The target was a bacterial AlpA family phage regulatory protein.

Target sequence: MSELRLYRLADIIGDKKQGIKPIIPVGRSSWYRGVQDGRYPKPVMLTKATPAWRSDEIDALIEKVSQESAAQR

Starting nanobody, numbered sequentially along the chain: EVQLVESGGGLVQTGGSLRLSCTASGSLSSLLLIGWYRQVPGTQYELVAGITFSGRLRYEDSVKGRFTISRDNAKNTLYLQMNSLKPEDTGMYYCAGLLFRDFRNSWGQGTQVTVSS

In silico complex, binder last:
């Protein structure tokens, strides 16, 4: 199976200046609102100021989105 | 836009095997999730097996140990090897890919799997 990876915010929502394609194409404010509301996973803090997100939790979010799309088919 | 085409369905007896194939018009590696859904009459579409963006494999509990999902990125082809088939596996099987741009699955046309007792 794939190794656990930690994503930083730019890895998740993308960064046009750095040429990073989003996984979840939402804005920074929308992402953190979703984290606060429990719609998106909470971060692991690498330092007091450096959030990161577990790749397995991001995969679970992706699967949930796919299943919700299938339910509306 | 990704177009998906399934093949490999058919009629098979209980205990038999089938291999489903799904060929994509675009790169499979650009999808957030690629997998197989099935619809059993009277139920919702259910994800049977999938490969996530990070490469993790996901299986529905009822097929674990019997079904194997795999992909060949060079051929843009997704496979589902189905062994030890049961009548309960009967249904329409769809290849589906989740696109990151609009968070909607793209679907193939479906291929019928019928398992006789």
């Amino acid at each position: 199976m794939s190794e656990l990876r930690l994503y930083r915010l730019a890895d998740i929502i993308g960064d046009k200046k750095q040429g990073i394609k989003p996984i979840i194409p939402v804005g920074r404010s929308s992402w953190y609102r979703g984290v606060q509301d429990g719609r998106y996973p909470k971060p692991v803090m690498l330092t007091k100021a450096t959030p990161a997100w577990r790749s397995d939790e991001i995969d679970a979010l992706i699967e949930k989105v796919s299943q919700e799309s299938a339910a509306q088919r | 836009e990704v177009q998906l085409v399934e093949s490999g369905g058919g009629l098979v007896q209980t205990g038999g095997s089938l291999r489903l194939s799904c060929t994509a018009s675009g790169s499979l590696s650009s999808l957030l999730l690629i997998g197989w859904y099935r619809q059993v009459p009277g139920t919702q579409y259910e994800l049977v097996a999938g490969i996530t963006f990070s490469g993790r494999l996901r299986y529905e509990d009822s097929v674990k140990g019997r079904f194997t999902i795999s992909r060949d990125n060079a051929k843009n082809t997704l496979y589902l090897q189905m062994n030890s088939l049961k009548p309960e596996d009967t249904g329409m099987y769809y290849c589906a890919g989740l696109l990151f741009r609009d968070f909607r699955n793209s679907w193939g046309q479906g291929t019928q799997v019928t398992v006789s007792s």

Every structure and binding outcome described here came from computation, and none from experiment.

## Position 57

The first mutant modeled isoleucine in place of Leu57, and it appeared to enhance binding. Neither side chain at this CDR2 position made steady contact with the target. The neighboring binder residue Arg58 gained packing against the target's Glu63, so the benefit may have been indirect. This mutant became the baseline, the design against which further substitutions were compared.

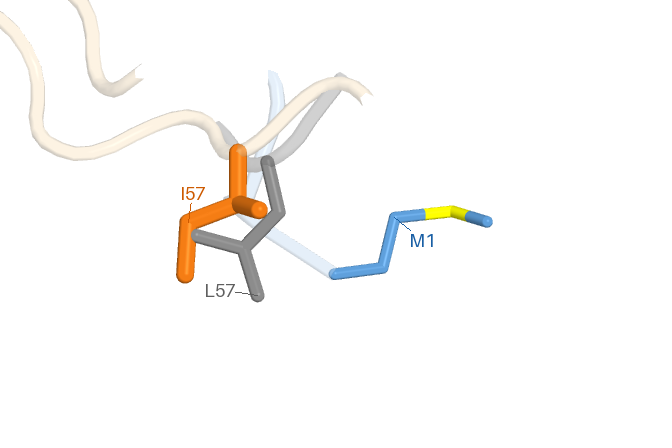
Isoleucine in place of Leu57 with target Met1, showing the old side chain in gray, the new one in orange and the target in blue. The close-ups each come from a single predicted structure, whose polar contacts are dashed; the text counts only contacts that most of the models share.

## Position 58

With leucine in place of Arg58, predicted binding suffered. The arginine, in CDR2, had packed against the target's Glu63 and formed a salt bridge with it, whereas the mutant could not be placed reliably. Leucine offers a carboxylate neither a charge nor a hydrogen bond, which probably made it a poor neighbor. The baseline stood.

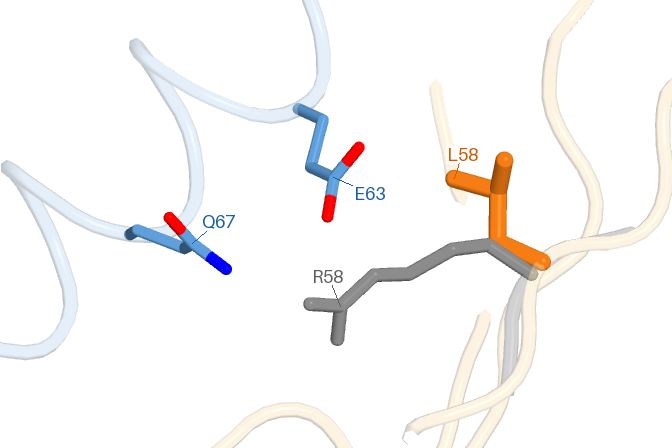
Leucine in place of Arg58, with target Glu63 and Gln67.

## Positions 52 and 56

Arginine in place of Thr52, together with aspartate in place of Arg56, rendered the binder far less potent in the prediction. Both CDR2 residues had packed against the target's Asp59, and Thr52 had also hydrogen-bonded to it. No dependable complex emerged. Crowding at 52 or repulsion between aspartates could have been responsible, and both substitutions were dropped.

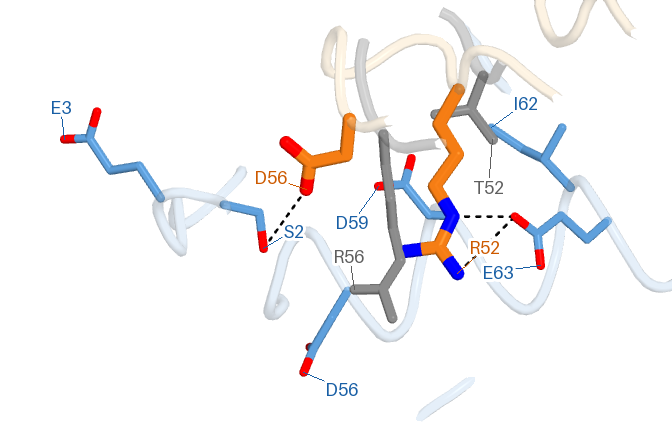
Arginine at 52 and aspartate at 56, with target Asp56, Asp59 and Glu63.

## Position 103

Carrying valine in place of Phe103, the nanobody was predicted to be a weaker binder than the baseline. The CDR3 phenylalanine had rested on a hydrophobic patch formed by the target's Ile24, Pro25 and Val65. The mutant's binding geometry was uncertain, but valine was plausibly too short to cover that patch. Phe103 stayed.

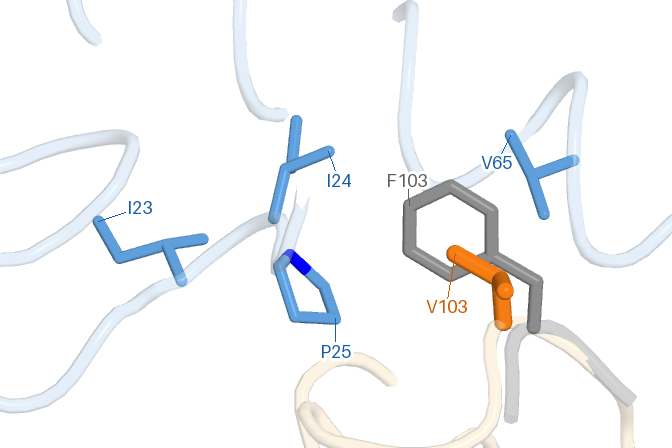
Valine in place of Phe103, with target Ile24, Pro25 and Val65.

## Position 33

According to the prediction, the mutant with valine in place of Leu33 bound worse than the baseline. This CDR1 leucine had lain against Ile62, Glu63 and Ser66 on a target helix. The model could not settle on a complex with valine, which is just as nonpolar but may have lacked the necessary reach. Leucine was retained.

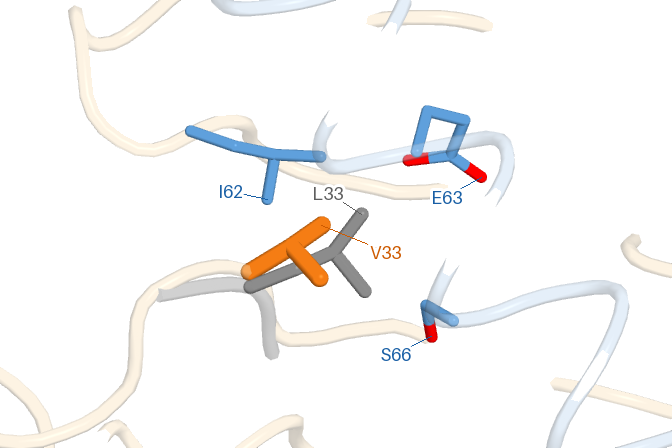
Valine in place of Leu33, with target Ile62, Glu63 and Ser66.

## Positions 33 and 104

Histidine in place of Leu33 and isoleucine in place of Arg104 were modeled together and appeared to leave binding essentially unaffected. Histidine gave up packing on the target's Ile62 and Glu63 but stayed against Ser66 and added a hydrogen bond to it, perhaps an even trade. In CDR3, isoleucine only grazed the target's Ser69, as arginine had, while the binder's Asn105 lost its packing on Ser66. Neither substitution was kept.

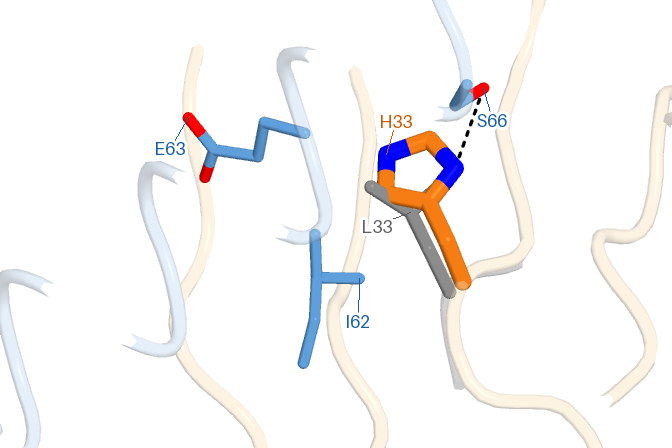
Histidine in place of Leu33, with target Ile62, Glu63 and Ser66.

## Position 58 again

With serine in place of Arg58, predicted binding improved. A hydrogen bond to the target's Glu63 replaced the arginine's salt bridge and packing. Taken with the leucine result, this suggested that Glu63 favored a polar partner but did not need a charged one. A short side chain also has less flexibility to lose on binding. This mutant became the baseline.

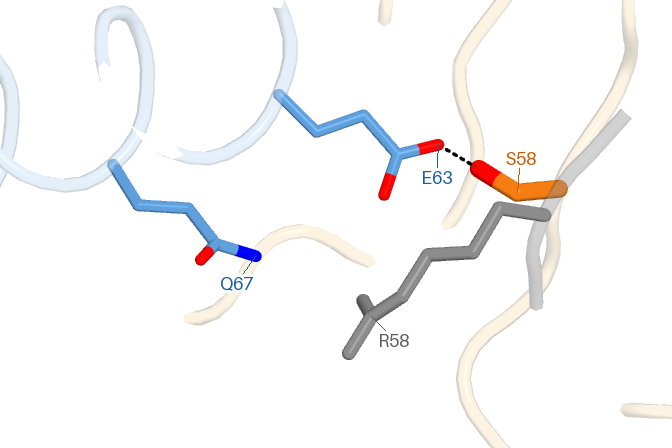
Serine in place of Arg58, with target Glu63 and Gln67.

## Positions 53 and 103

Tyrosine in place of Phe53, combined with aspartate in place of Phe103, made the binder much less potent in the model. Phe53, in CDR2, had packed on the target's Ile23 and Ile62, and Phe103 on Ile24, Pro25 and Val65. No credible pose was found. Burying a carboxylate against nonpolar residues seemed the likelier problem, though tyrosine's hydroxyl could have contributed. Both were discarded.

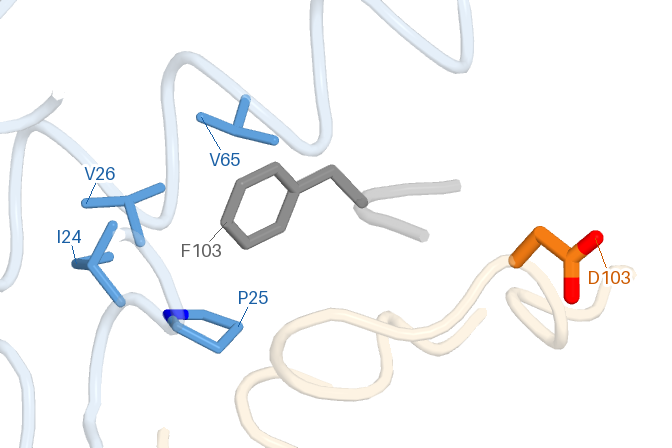
Aspartate in place of Phe103, laid onto the baseline's pose, with target Ile24, Pro25 and Val65.

## Positions 30, 54, 100 and 103

Carrying aspartate in place of Ser30, arginine in place of Ser54, proline in place of Phe100 and leucine in place of Phe103, the nanobody was predicted to bind more strongly than the baseline.

In CDR2, Ser54 had simply hydrogen-bonded to the target's Asp59. Arginine formed a salt bridge with Asp59, hydrogen-bonded to Tyr7, Ser55 and the backbone of Glu3, and packed against Tyr7, Ser55 and Asp59. Its length and several hydrogen-bond donors suited this polar site.

In CDR3, Leu103 kept the packing on the target's Ile24 and Pro25 but lost Val65. Pro100 only brushed Ile23 and Pro25, where phenylalanine had packed on Pro25. Position 30, in CDR1, had no steady contact before or after. Arg54 was a plausible source of the gain, but it was never tested alone. All four substitutions entered the baseline.

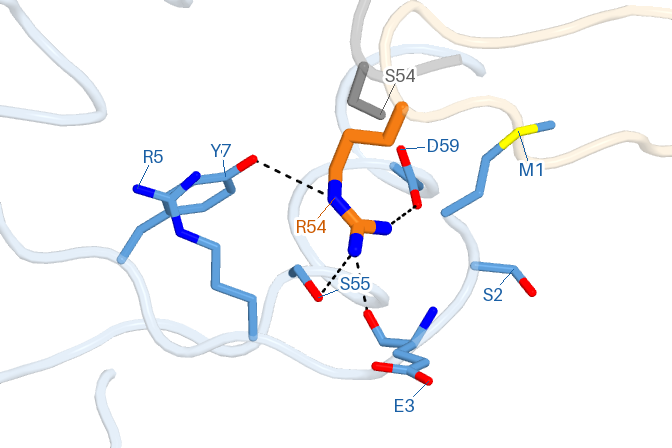
Arginine in place of Ser54, with target Glu3, Tyr7, Ser55 and Asp59.

## Position 32

According to the prediction, the mutant with lysine in place of Leu32 bound far worse than the baseline. The CDR1 leucine had packed on the target's Ile23, and the lysine mutant had no well-defined placement. An isoleucine offers nothing to offset the cost of stripping water from a charged group, a likely reason for the loss. Leu32 remained.

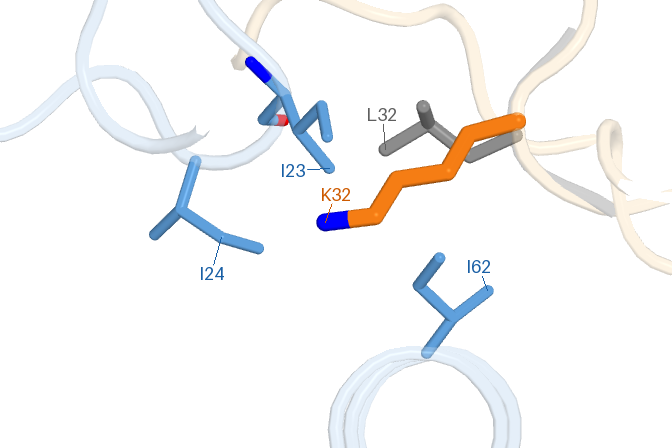
Lysine in place of Leu32, laid onto the baseline's pose, with target Ile23, Ile24 and Ile62.

## Positions 32, 53, 101 and 103

This mutant modeled phenylalanine in place of Leu32, histidine in place of Phe53, and glutamate in place of both Arg101 and Leu103, and it appeared to impair binding severely. Leu32, Phe53 and Leu103 had together covered the target's Ile23, Ile24, Pro25 and Ile62, while Arg101 in CDR3 had just skimmed Pro25. The complex could not be modeled reliably. Added polarity over this hydrophobic surface was a reasonable suspect, but no single substitution could be blamed, and none was kept.

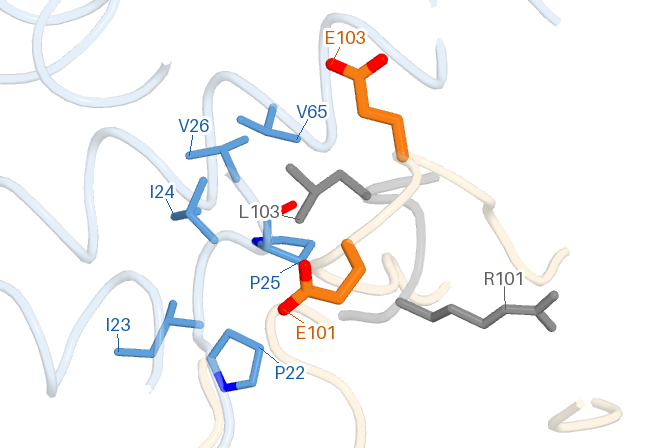
Glutamate at 101 and 103, laid onto the baseline's pose, with target Ile23, Ile24, Pro25 and Val65.

## Position 33 again

With lysine in place of Leu33, predicted binding was about the same. Lysine lost the packing on the target's Ile62 and Ser66 but stayed against Glu63 and formed a salt bridge with it. Elsewhere, the binder's Asp30 paired with the target's Lys21, Leu32 reached Ile62, and Leu103 reached Val65. In the binder's framework, however, Tyr37 lost hydrogen bonds to the backbone of the target's Ser66 and Gln67, and Leu47 lost its packing on Gln67. Gains and losses seemed to cancel, and leucine stayed.

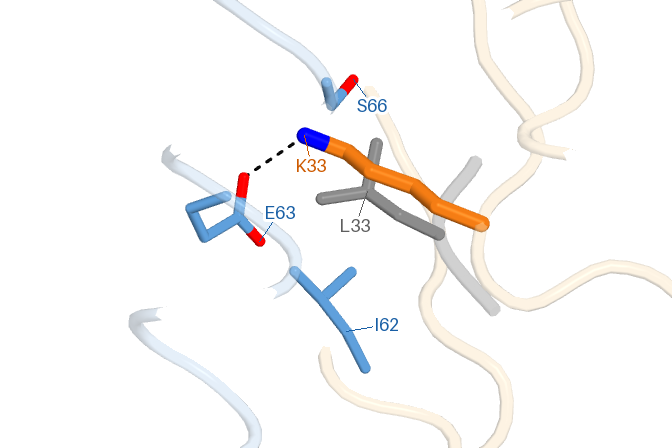
Lysine in place of Leu33, with target Ile62, Glu63 and Ser66.

## Position 104

Glycine in place of Arg104 left the binder far less potent in the prediction. The mutant yielded no trustworthy pose, although arginine had made only marginal contact with the target's Ser69, so contacts did not explain the loss. Since isoleucine had been tolerated here alongside His33, glycine may have made CDR3 too flexible. The baseline was unchanged.

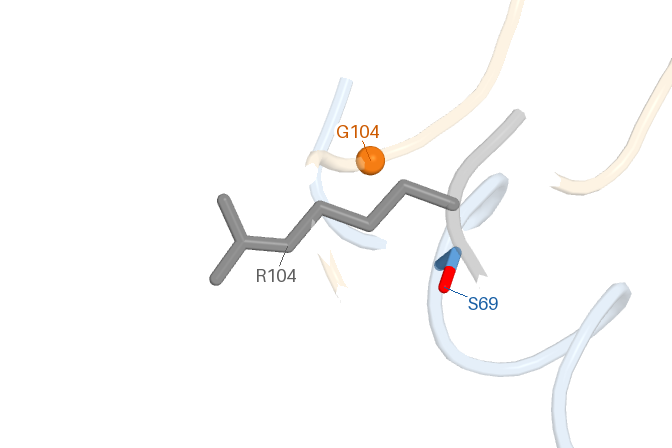
Glycine in place of Arg104, with target Ser69.

## Positions 33, 53, 54 and 105

Carrying glycine in place of Leu33, asparagine in place of Phe53, valine in place of Arg54 and aspartate in place of Asn105, the nanobody was predicted to be a much weaker binder. The substitutions removed the side chains packing on the target's Ile23 and Ile62 from positions 33 and 53, along with the arginine paired with Asp59. They also altered a CDR3 residue that had hydrogen-bonded to the target's Ser66 and Ser69. No convincing complex formed, the individual effects were inseparable, and the set was dropped.

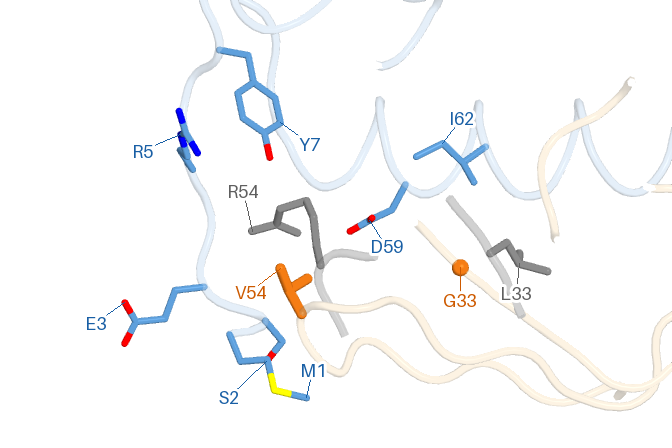
Valine at 54 and glycine at 33, laid onto the baseline's pose, with target Tyr7, Asp59 and Ile62.

## Positions 52, 54, 98 and 105

According to the prediction, the mutant with isoleucine in place of Thr52, glycine in place of Arg54, phenylalanine in place of Leu98 and aspartate in place of Asn105 bound far worse. Its pose was unresolved. Neither Ile52 nor Gly54 had a side chain able to hydrogen-bond to the target's Asp59, and aspartate lacked asparagine's amide donor. Phenylalanine may also have crowded the target's Val65 and Ser66, where Leu98 of CDR3 had packed. Any of these could have mattered, and none was carried forward.

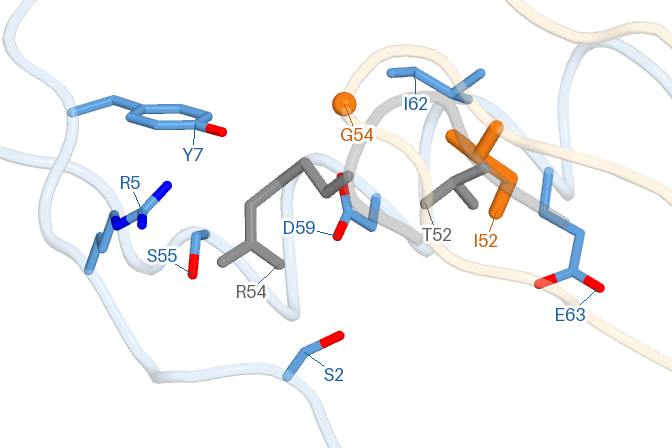
Glycine at 54 and isoleucine at 52, with target Tyr7, Ser55 and Asp59.

## Position 98

Isoleucine in place of Leu98 was modeled alone, and it appeared to impair binding greatly. Like leucine, it packed on the target's Val65 and Ser66, although the binder's Asn105 lost its packing on Ser69. So small a change in contacts hardly explained the result. Branching closer to the backbone may have disturbed CDR3. Leucine was retained.

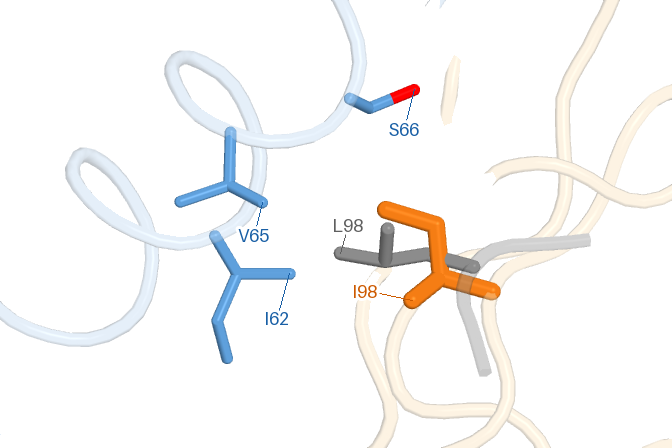
Isoleucine in place of Leu98, with target Ile62, Val65 and Ser66.

## Positions 58 and 105

With arginine in place of Ser58 and glycine in place of Asn105, predicted binding suffered badly, and the interface became uncertain. Arginine reversed the favorable serine substitution beside the target's Glu63. Glycine removed a side chain from the position that had packed on and hydrogen-bonded to Ser66 and Ser69. Because earlier designs had docked with Arg58, glycine was the stronger suspect, though it was not isolated. The baseline stood.

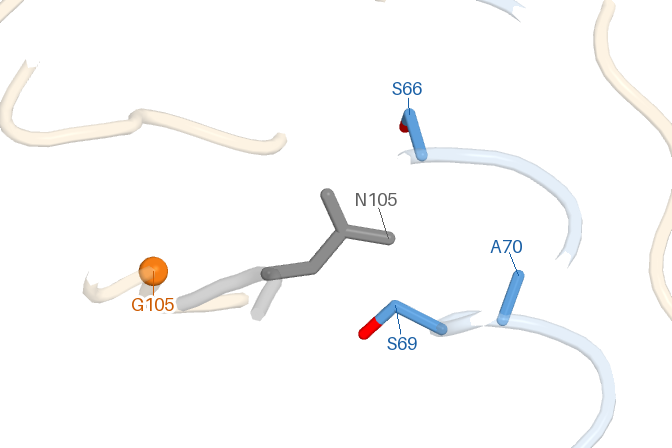
Glycine in place of Asn105, laid onto the baseline's pose, with target Ser66, Ser69 and Ala70.

## Position 52

Asparagine in place of Thr52 left the binder about equally potent in the model. It preserved the hydrogen bond to the target's Asp59 but not the packing. The binder's Leu33 also lost packing on the target's Ile62 and Glu63, as did Leu47 on Gln67. A compact hydrogen-bond donor may have been the main requirement here. Threonine stayed.

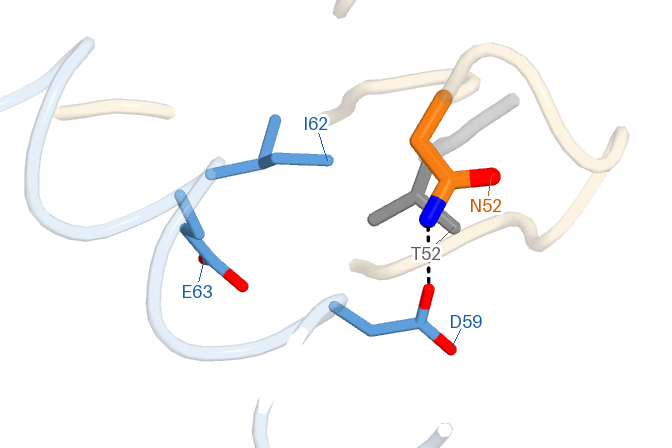
Asparagine in place of Thr52, with target Asp59, Ile62 and Glu63.

## Positions 56 and 99

Carrying serine in place of Arg56 and glutamine in place of Leu99, the nanobody was predicted to be a stronger binder than the baseline. Serine kept the packing on the target's Asp59 but lost arginine's hydrogen bond to the backbone of the target's Asp56. The binder's Arg54 gained packing on the target's Ser2, perhaps helped by having a smaller, uncharged neighbor. Position 99, in CDR3, had no steady contact in either form. The two effects could not be separated, and both substitutions were kept.

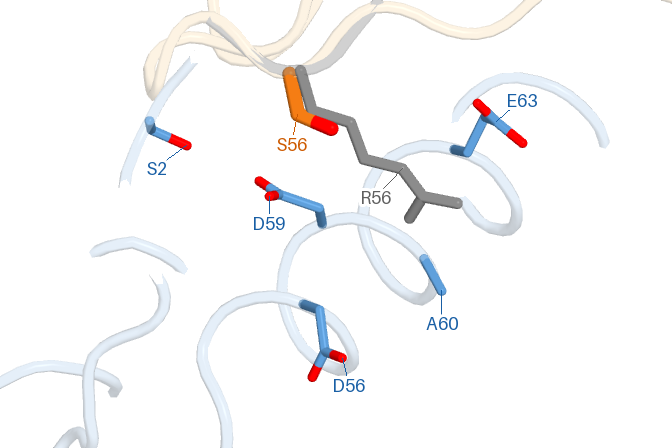
Serine in place of Arg56, with target Ser2, Asp56 and Asp59.

## What the predictions favored

That last mutant was the best design overall, with a confidently modeled interface and far better predicted binding than the starting nanobody. It carried Asp30, Arg54, Ser56, Ile57, Ser58, Gln99, Pro100 and Leu103.

Final sequence: EVQLVESGGGLVQTGGSLRLSCTASGSLSDLLLIGWYRQVPGTQYELVAGITFRGSISYEDSVKGRFTISRDNAKNTLYLQMNSLKPEDTGMYYCAGLQPRDLRNSWGQGTQVTVSS

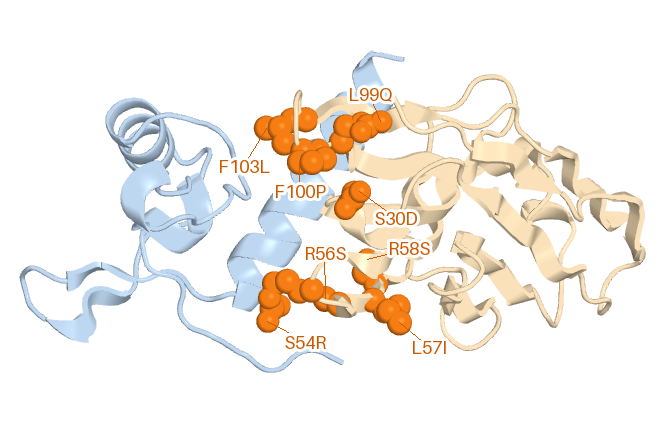
The final complex, with the target in pale blue, the binder in pale orange and side chains that differ from the start as orange spheres.

Over the target's Ile23, Ile24, Pro25, Ile62 and Val65, the predictions favored sizable nonpolar side chains: the binder's Leu32, Phe53, Leu98, and leucine or phenylalanine at 103. Position 33 seemed to need reach, accepting leucine, lysine or, in a double mutant, histidine.

At the target's acidic Asp59 and Glu63, they favored hydrogen-bond donors: threonine or asparagine at 52, a long arginine at 54 and a small serine at 58. Serine at 56 accompanied a further gain.

Toward the target's C-terminus, the binder's Asn105 held Ser66 and Ser69. The framework contributed too, although it was never varied: Tyr37, Tyr45, Leu47 and Trp107 lay along the target from Glu63 to Arg73.

The predictions disfavored charge at 32, valine at 33 or 103, leucine at 58, isoleucine at 98 and glycine at 104. Mutants that put an acid at 103 or replaced Asn105 also fared poorly, though always alongside other substitutions.